# Side-chain swaps in a minibinder against a FliG domain protein

The target is the flagellar motor switch protein FliG C-terminal domain-containing protein from Bacteriovoracales.

Target sequence: MDANNTASGVFINGKAQIIEMLQIMPEEEKATLFRNIQKRNPQLAAELQEKSISFNDIYKLNEFDLKTLCRNIHSGVFGVAIRACSLEFQKKALSSLPREYAEKSYHAMKARLNNENDSIAKAREKVVQMIATLSRRQQINLN

Starting binder sequence: EKSPEEIIKEYYERQRKKGGKSVWESLENPFSGDKNSPEYKEEKKKLEKVRKIVAKEVEKELSK

This is the structural model for those sequences.
């Protein structure tokens, strides 16, 4: 028996389940789903897109949008956030950013930290929040 | 004696003077040469100083 199956509880669980599905969905299928939802309920589509943003969305950013993100994120925070990314992404990102920013990010990426996993999680949370903010303001494009 | 800010500034300026390489190429192999030479050991010491300063700054920023 579902203990929280009230109308309000069911509605909230449905949204949360959709958000989780969106986070693991292949990008082409997700884009198609969002287009269909946007046709029927543009406000819902925007809400679901924003709430489904994860750190992996950083890979969708072109060079211009990555620079926009980094203008709003401390260079050290960015460096820690990308520690667990692939070497290929790290090289591409740091080679495309303004040199002074990239230098500081690089050393933050390599520096010894007291609690690395906690620091990565905190840094990624700040990056995700900024990606969501910039996307809501239409200053970067996740599609 | 040089301040932490001066140490960082001088290190980055020296890396930039190595030419138009990307930051990754300039920094990935900062220690090309004999690992036993005094020059290698001194550069490693400077790098360690820079990374300690950066770590403190980042940990402060992440605590906000």

All structures and outcomes here are computed rather than measured, so read every effect on binding as a prediction.

## 1. p.Lys21Thr

The swap p.Lys21Thr is predicted to be tolerated. Lys21, in a binder loop, hydrogen-bonds through its backbone to target Arg99, whereas threonine makes no lasting contact. That bond appears dispensable. The starting design remains the template, the best design so far and the basis for the next candidate.

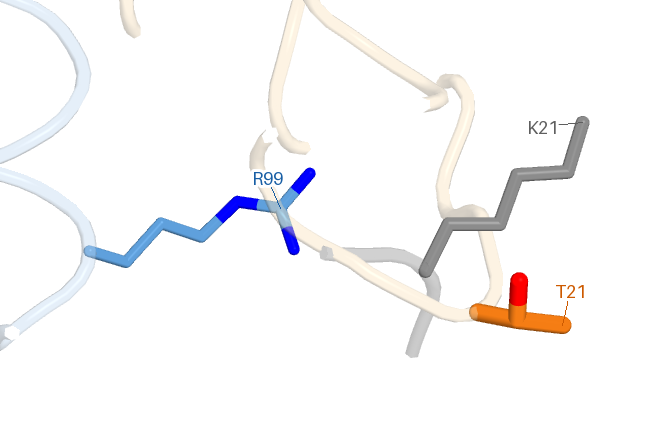
Close-up of p.Lys21Thr by target Arg99, with the old side chain in gray, the new one in orange and the target in blue. The close-ups each come from a single predicted structure, whose polar contacts are dashed; the description keeps to bonds found in a majority of the models.

## 2. p.Val54Ile

With p.Val54Ile, predicted affinity is essentially unchanged. Valine and isoleucine at this position in binder helix 3 both rest against target His107 and Ala108. The site accommodates the extra carbon, but the side chain reaches no new partner. The template stays.

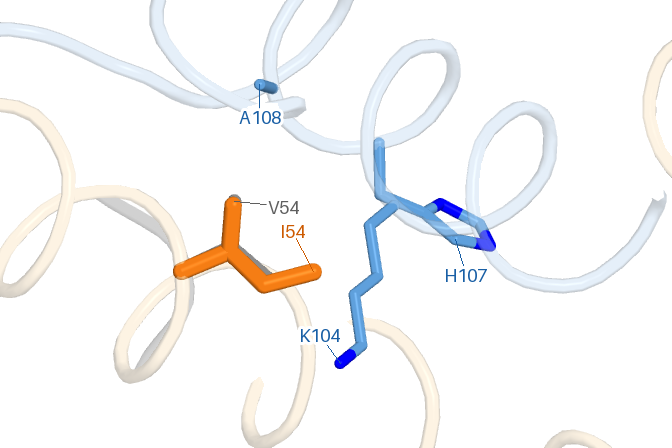
The p.Val54Ile swap beside target Lys104, His107 and Ala108.

## 3. p.Ser32Asp

The p.Ser32Asp candidate scores level with the template and is not adopted. Neither residue at this binder loop position holds a contact with the target, so the added negative charge has no direct partner across the interface.

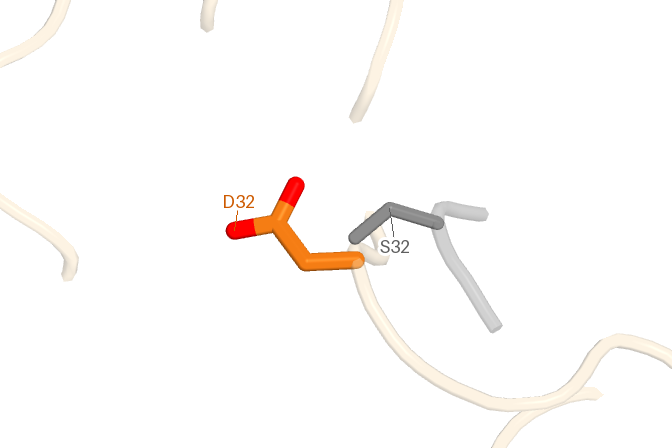
The p.Ser32Asp site, with the old binder overlaid on the new pose and no target residue near enough to draw.

## 4. p.Ser26Asn

Predicted affinity holds steady with p.Ser26Asn. The hydroxyl-bearing Ser26 in binder helix 2 hydrogen-bonds to target Arg99, and the larger asparagine does not maintain that link. This bond, too, seems to contribute little by itself. The template keeps serine.

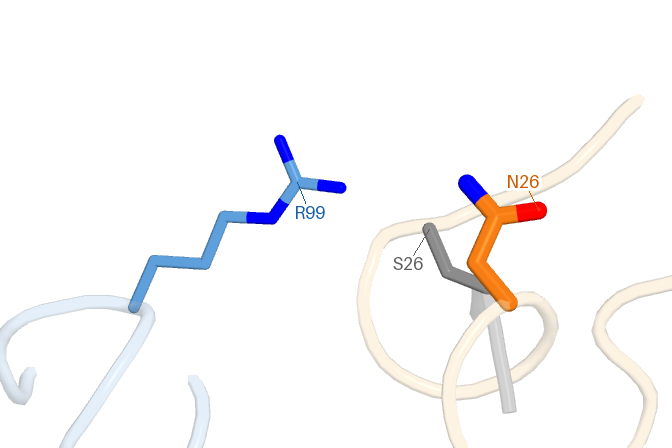
The p.Ser26Asn swap with target Arg99.

## 5. p.Gly19Arg

The swap p.Gly19Arg is expected neither to enhance nor to reduce affinity. A long, positive side chain replaces a flexible glycine in a binder loop, yet neither residue settles against the target. Glycine stays in the template.

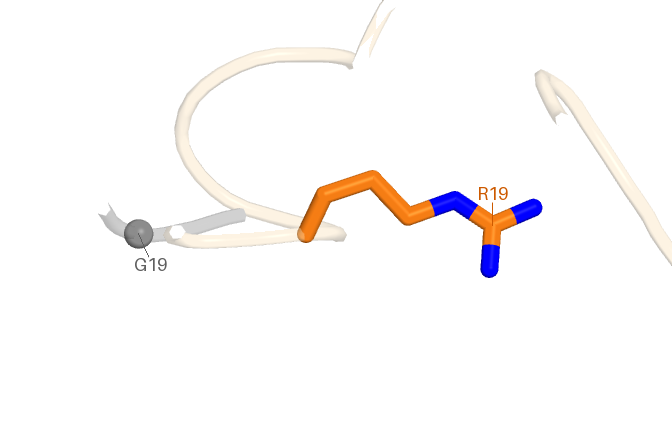
The p.Gly19Arg site, with the old binder superposed on the new pose and no target residue within drawing range.

## 6. p.Arg16His

The p.Arg16His candidate scores about the same as the template, which is retained. Arg16 in binder helix 1 lies against target Arg99 and forms a salt bridge with target Glu103. Histidine keeps the packing and replaces the bridge with a hydrogen bond, suggesting that a polar partner can serve here without a full positive charge.

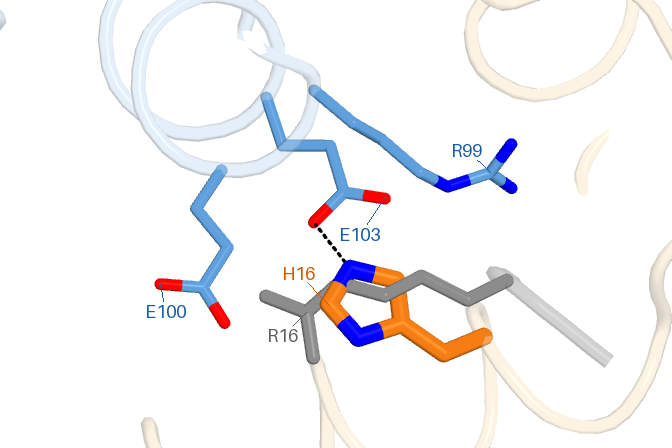
The p.Arg16His swap facing target Arg99, Glu100 and Glu103.

## 7. p.Gly19Asp/p.Ser26Asn/p.Glu61Asp

Predicted affinity decreases with p.Gly19Asp/p.Ser26Asn/p.Glu61Asp, and the template stands. Glu61 in binder helix 3 leans on target His74 and Val77, while aspartate only grazes target Val77 and Lys126. Binder Asn26 gives up the hydrogen bond to target Arg99, and loop position 19 still has no lasting contact.

Because p.Ser26Asn alone is neutral, the lost packing at position 61 is a plausible cause, although the new loop charge or the combination could also be responsible.

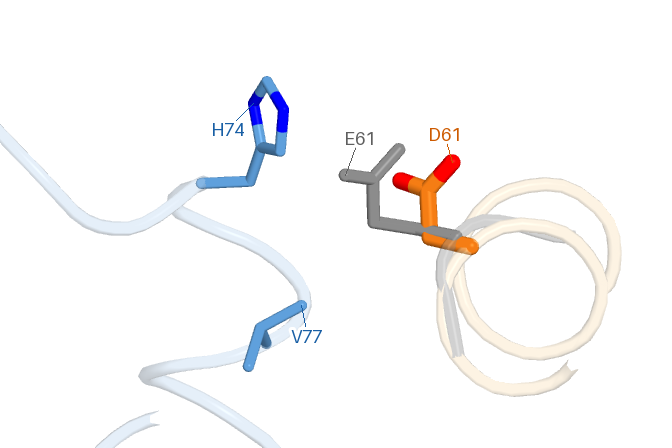
The p.Glu61Asp swap next to target His74 and Val77.

## 8. p.Tyr11Arg/p.Leu27Glu/p.Ala55Phe

The combination p.Tyr11Arg/p.Leu27Glu/p.Ala55Phe is predicted to be severely damaging and is dropped. The binder cannot be placed reliably, so its new contacts are unknown.

In the template, Leu27 of helix 2 packs against target Glu103 and Tyr106, with a backbone hydrogen bond to the latter. Binder Tyr11 in helix 1 brushes target His107, and binder Ala55 in helix 3 skims target Ala111, Arg112 and Leu113. Glutamate might be repelled by target Glu103, or phenylalanine might crowd its site, but no swap can be blamed individually.

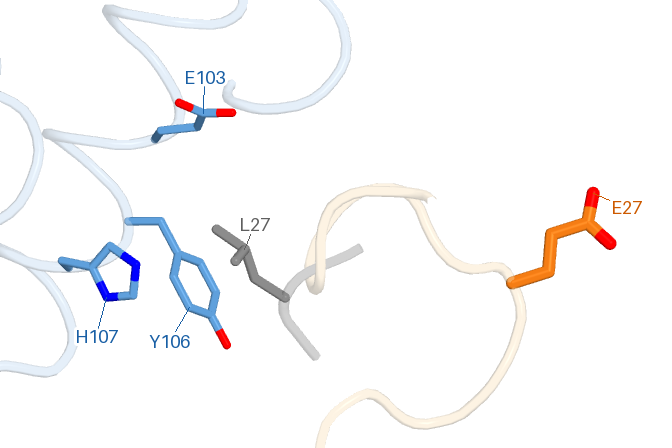
The p.Leu27Glu swap by target Glu103, Tyr106 and His107, with the variant overlaid on the earlier design's pose.

## 9. p.Gln15Tyr

The swap p.Gln15Tyr leaves predicted affinity about where it is. Gln15 in binder helix 1 has no persistent target partner, and tyrosine finds none either. An aromatic ring presumably adds little without a surface to cover. The template is unchanged.

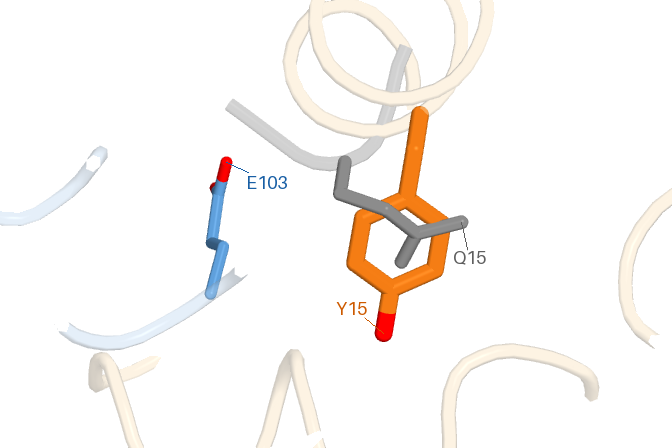
The p.Gln15Tyr swap with target Glu103.

## 10. p.Lys21Thr/p.Arg51Gln/p.Val54Ile

The p.Lys21Thr/p.Arg51Gln/p.Val54Ile candidate scores far above the template and replaces it. Arg51 in binder helix 3 hydrogen-bonds to target His107 and lies against target Lys110 and Ala111, whereas glutamine simply packs against that histidine. Binder Tyr12 gains a hydrogen bond to the same histidine. Binder Thr21 only grazes target Arg99, and binder Ile54 retains target His107 and Ala108.

The swaps at 21 and 54 are each neutral alone, which points to p.Arg51Gln or to a joint effect. Removing a positive charge beside target Lys110 may ease repulsion, but that swap is not tested by itself. All three are carried forward.

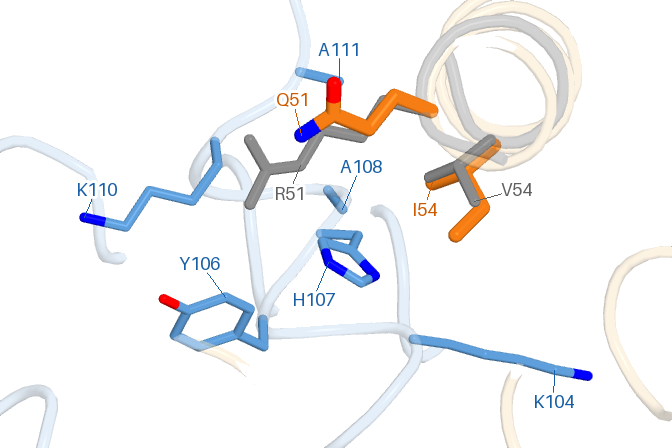
The p.Arg51Gln/p.Val54Ile swaps among target Lys104, Tyr106, His107, Ala108, Lys110 and Ala111.

## 11. p.Ser32Asp

On the new template, p.Ser32Asp is expected to reduce affinity sharply, and it is discarded. This binder loop position again has no lasting target contact before or after, so the contacts do not explain the loss. Comparison with candidate 3 shows that tolerance in one background need not transfer to another.

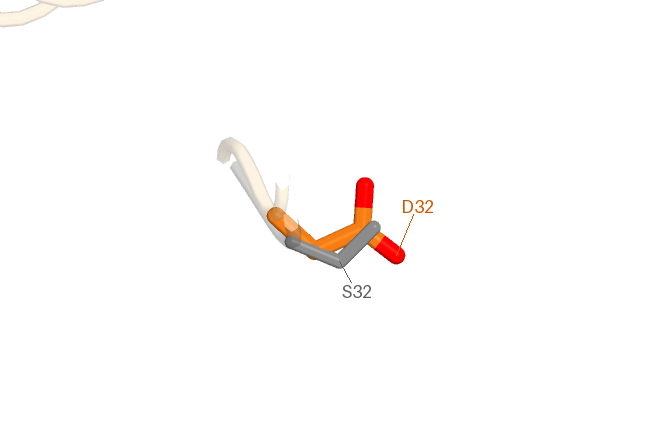
The p.Ser32Asp site, with no target residue close enough to show.

## 12. p.Ile8Leu/p.Tyr12His/p.Trp24Asn

Predicted affinity decreases steeply with p.Ile8Leu/p.Tyr12His/p.Trp24Asn, so the template stays. Trp24 in binder helix 2 spans target Leu87, Gln90, Lys91, Leu94, Tyr106 and Met109, of which asparagine retains only Lys91. In binder helix 1, His12 still packs against target Glu103 and His107 but lacks tyrosine's hydrogen bonds to them, and position 8 loses a faint touch on target Lys104.

Neighboring contacts shift too, with binder Leu27 leaving target Glu103 and His107 for target Lys91. Losing the broad indole surface and the tyrosine bonds probably hurts, though their shares cannot be separated.

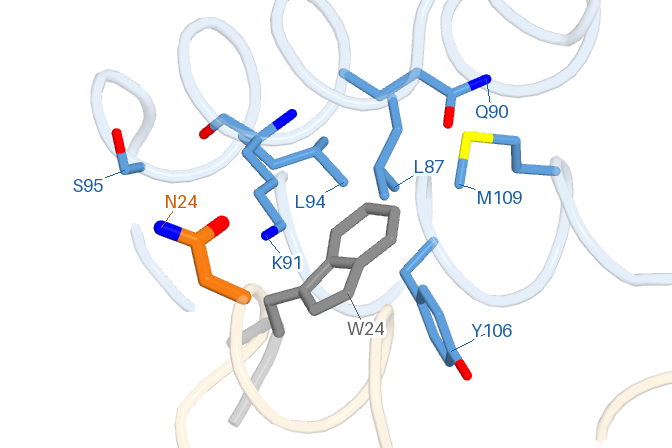
The p.Trp24Asn swap amid target Leu87, Gln90, Lys91, Leu94, Ser95, Tyr106 and Met109.

## 13. p.Lys46Ala

The swap p.Lys46Ala is predicted to be advantageous and enters the template. Neither lysine nor alanine at this position in binder helix 3 engages the target steadily, leaving the gain unexplained by contacts. Alanine's preference for helices or the removal of a positive charge could help indirectly.

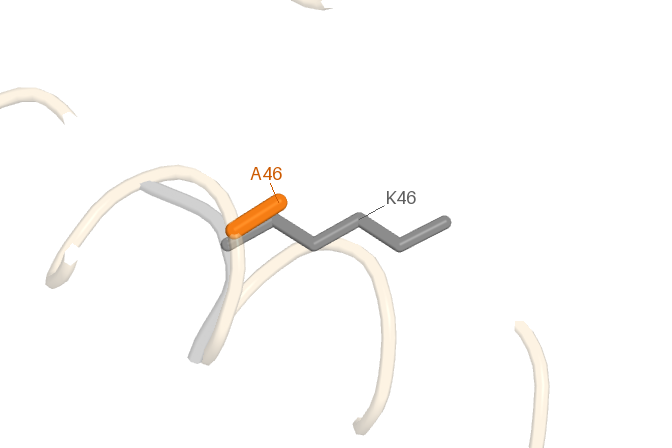
The p.Lys46Ala site, with no target residue near enough to appear.

## 14. p.Ile8Val/p.Ala55Ile/p.Glu61Val

The p.Ile8Val/p.Ala55Ile/p.Glu61Val candidate scores on a par with the template and is not kept. Binder Ile55 turns alanine's glancing contact into packing against target Ala111 and Leu113. Binder Val61 keeps target His74 and adds target Val77, while position 8 still just brushes target Lys104.

Binder Trp24 and Gln51 also gain packing, but binder Glu59 loses its hydrogen bonds and packing with target Asn114. The added nonpolar contact and the lost polar links may cancel.

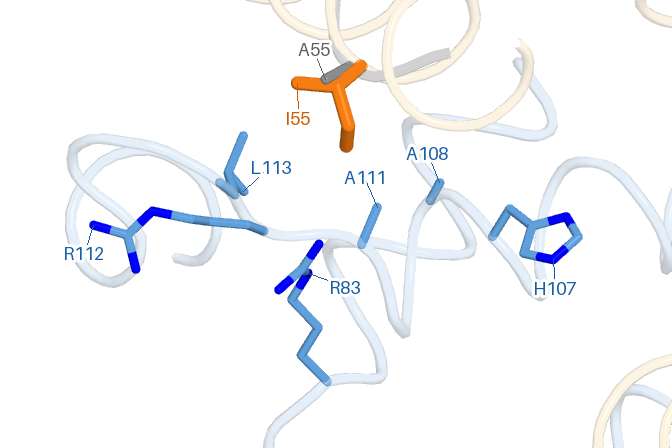
The p.Ala55Ile swap with target Arg83, His107, Ala108, Ala111, Arg112 and Leu113.

## 15. p.Leu27Val

With p.Leu27Val, the candidate scores far below the template, which keeps leucine. Binder Leu27 reaches target Glu103, Tyr106 and His107, but the shorter valine misses the histidine. Elsewhere in binder helix 2, Val23 loses target Tyr106, and Trp24 loses target Leu87 and Gln90.

New backbone hydrogen bonds from binder Gly20 and Ser22 to target Arg99 apparently fail to compensate. A large side chain at 27 may be needed to seat the whole helix.

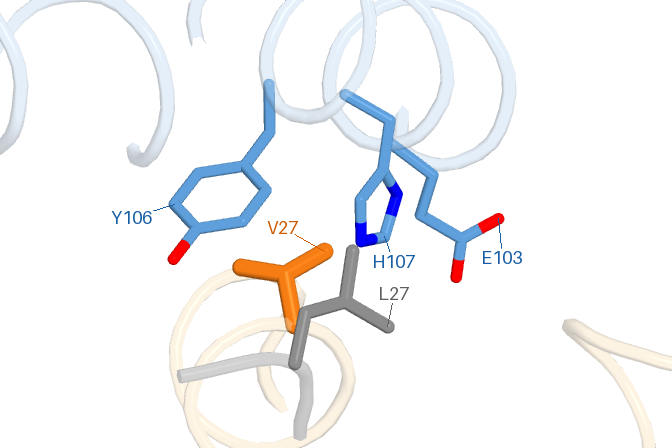
The p.Leu27Val swap against target Glu103, Tyr106 and His107.

## 16. p.Tyr12Lys

The swap p.Tyr12Lys is expected to reduce affinity greatly and is rejected. Binder Tyr12 packs against target Glu103, Lys104 and His107, hydrogen-bonding to the glutamate's backbone and to the histidine. Lysine makes only marginal contact with that glutamate.

Binder Val23 and Leu27 also lose target Tyr106 and His107, respectively, although binder Gln51 gains target Ala111. A flexible positive side chain seems a poor substitute for a ring and hydroxyl, even near an acidic residue.

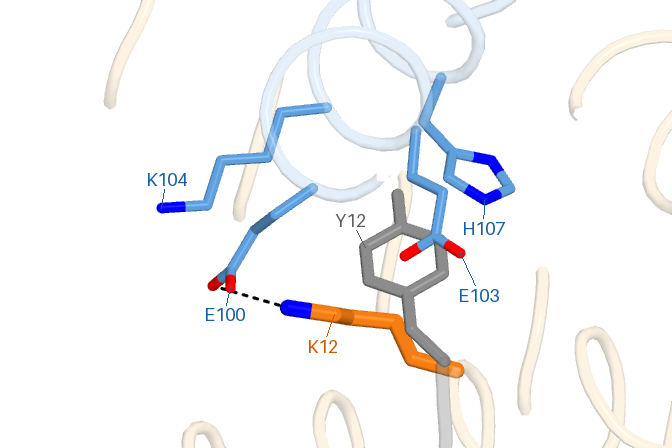
The p.Tyr12Lys swap beside target Glu100, Glu103, Lys104 and His107.

## 17. p.Leu27Phe

Predicted affinity hardly moves with p.Leu27Phe, and the template is retained. Phenylalanine preserves leucine's packing against target Glu103, Tyr106 and His107, supporting the idea that this site needs hydrophobic reach. Binder Arg16 gains contact with target Glu100, and binder Gly20 and Ser22 again form backbone bonds to target Arg99, without a net benefit.

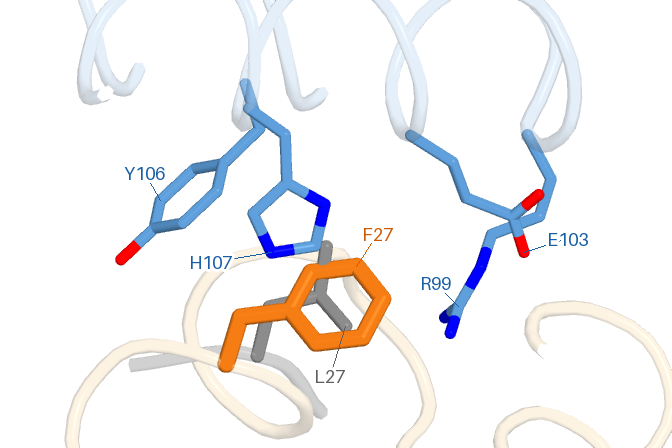
The p.Leu27Phe swap with target Arg99, Glu103, Tyr106 and His107.

## 18. p.Trp24Tyr

The swap p.Trp24Tyr is predicted to be tolerated, but it does not displace the template. The smaller ring gives up target Leu87 and Met109 while holding target Gln90, Lys91, Leu94 and Tyr106. An aromatic side chain covering this much of the patch appears sufficient.

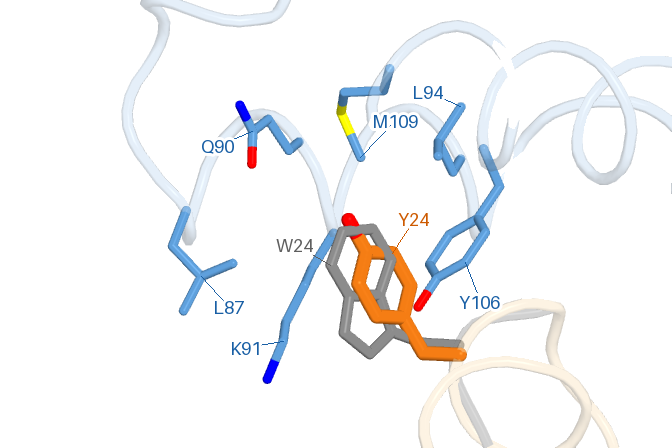
The p.Trp24Tyr swap among target Leu87, Gln90, Lys91, Leu94, Tyr106 and Met109.

## 19. p.Leu62Tyr

The p.Leu62Tyr candidate scores far below the template and is set aside. Leu62, near the end of binder helix 3, nestles among target Val77, Ser119, Lys122, Ala123 and Lys126. With tyrosine, no dependable binding arrangement emerges. The longer, more polar ring may not fit this pocket, though no modeled contacts are available to confirm it.

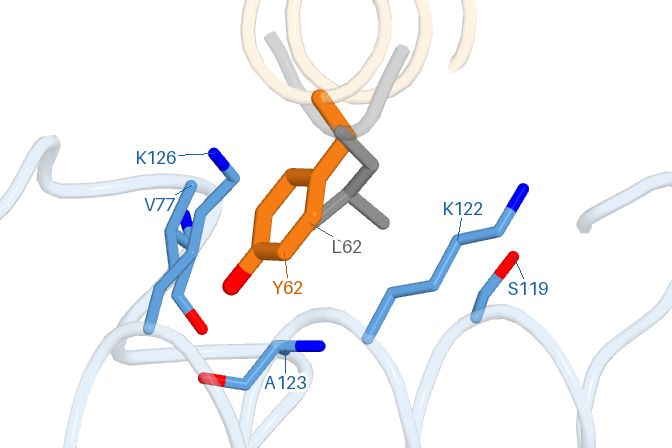
The p.Leu62Tyr variant superposed on the earlier design's pose, with target Val77, Ser119, Lys122, Ala123 and Lys126.

## The best design and what the predictions favor

Candidate 13 is the best overall. It carries p.Lys21Thr/p.Lys46Ala/p.Arg51Gln/p.Val54Ile, scores far above the starting design and has a confidently modeled interface.

Final binder sequence: EKSPEEIIKEYYERQRKKGGTSVWESLENPFSGDKNSPEYKEEKKALEKVQKIIAKEVEKELSK

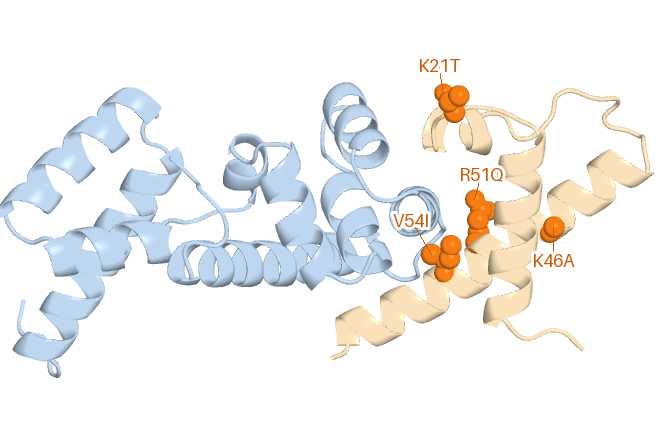
The whole final complex, with the target in pale blue, the binder in pale orange and side chains that differ from the start as orange spheres.

The predictions favor an interface carried by binder positions 12, 24, 27 and 62. Position 12 suits tyrosine, which combines packing and hydrogen bonding at target Glu103 and His107. Position 24 takes tryptophan or tyrosine over target Lys91, Leu94 and Tyr106. Position 27 calls for a large hydrophobic residue, leucine or phenylalanine, and position 62 suits leucine in the pocket around target Val77 and Ala123.

Around these anchors, the favored binder has Thr21, Gln51 and Ile54 together, plus Ala46. Individual hydrogen bonds to target Arg99 appear to matter little.

The predictions argue against lysine at binder position 12, valine at 27, tyrosine at 62 and, in the improved background, aspartate at 32. Asparagine at 24, glutamate at 27 and aspartate at 61 also look best avoided, although that evidence comes only from combined swaps.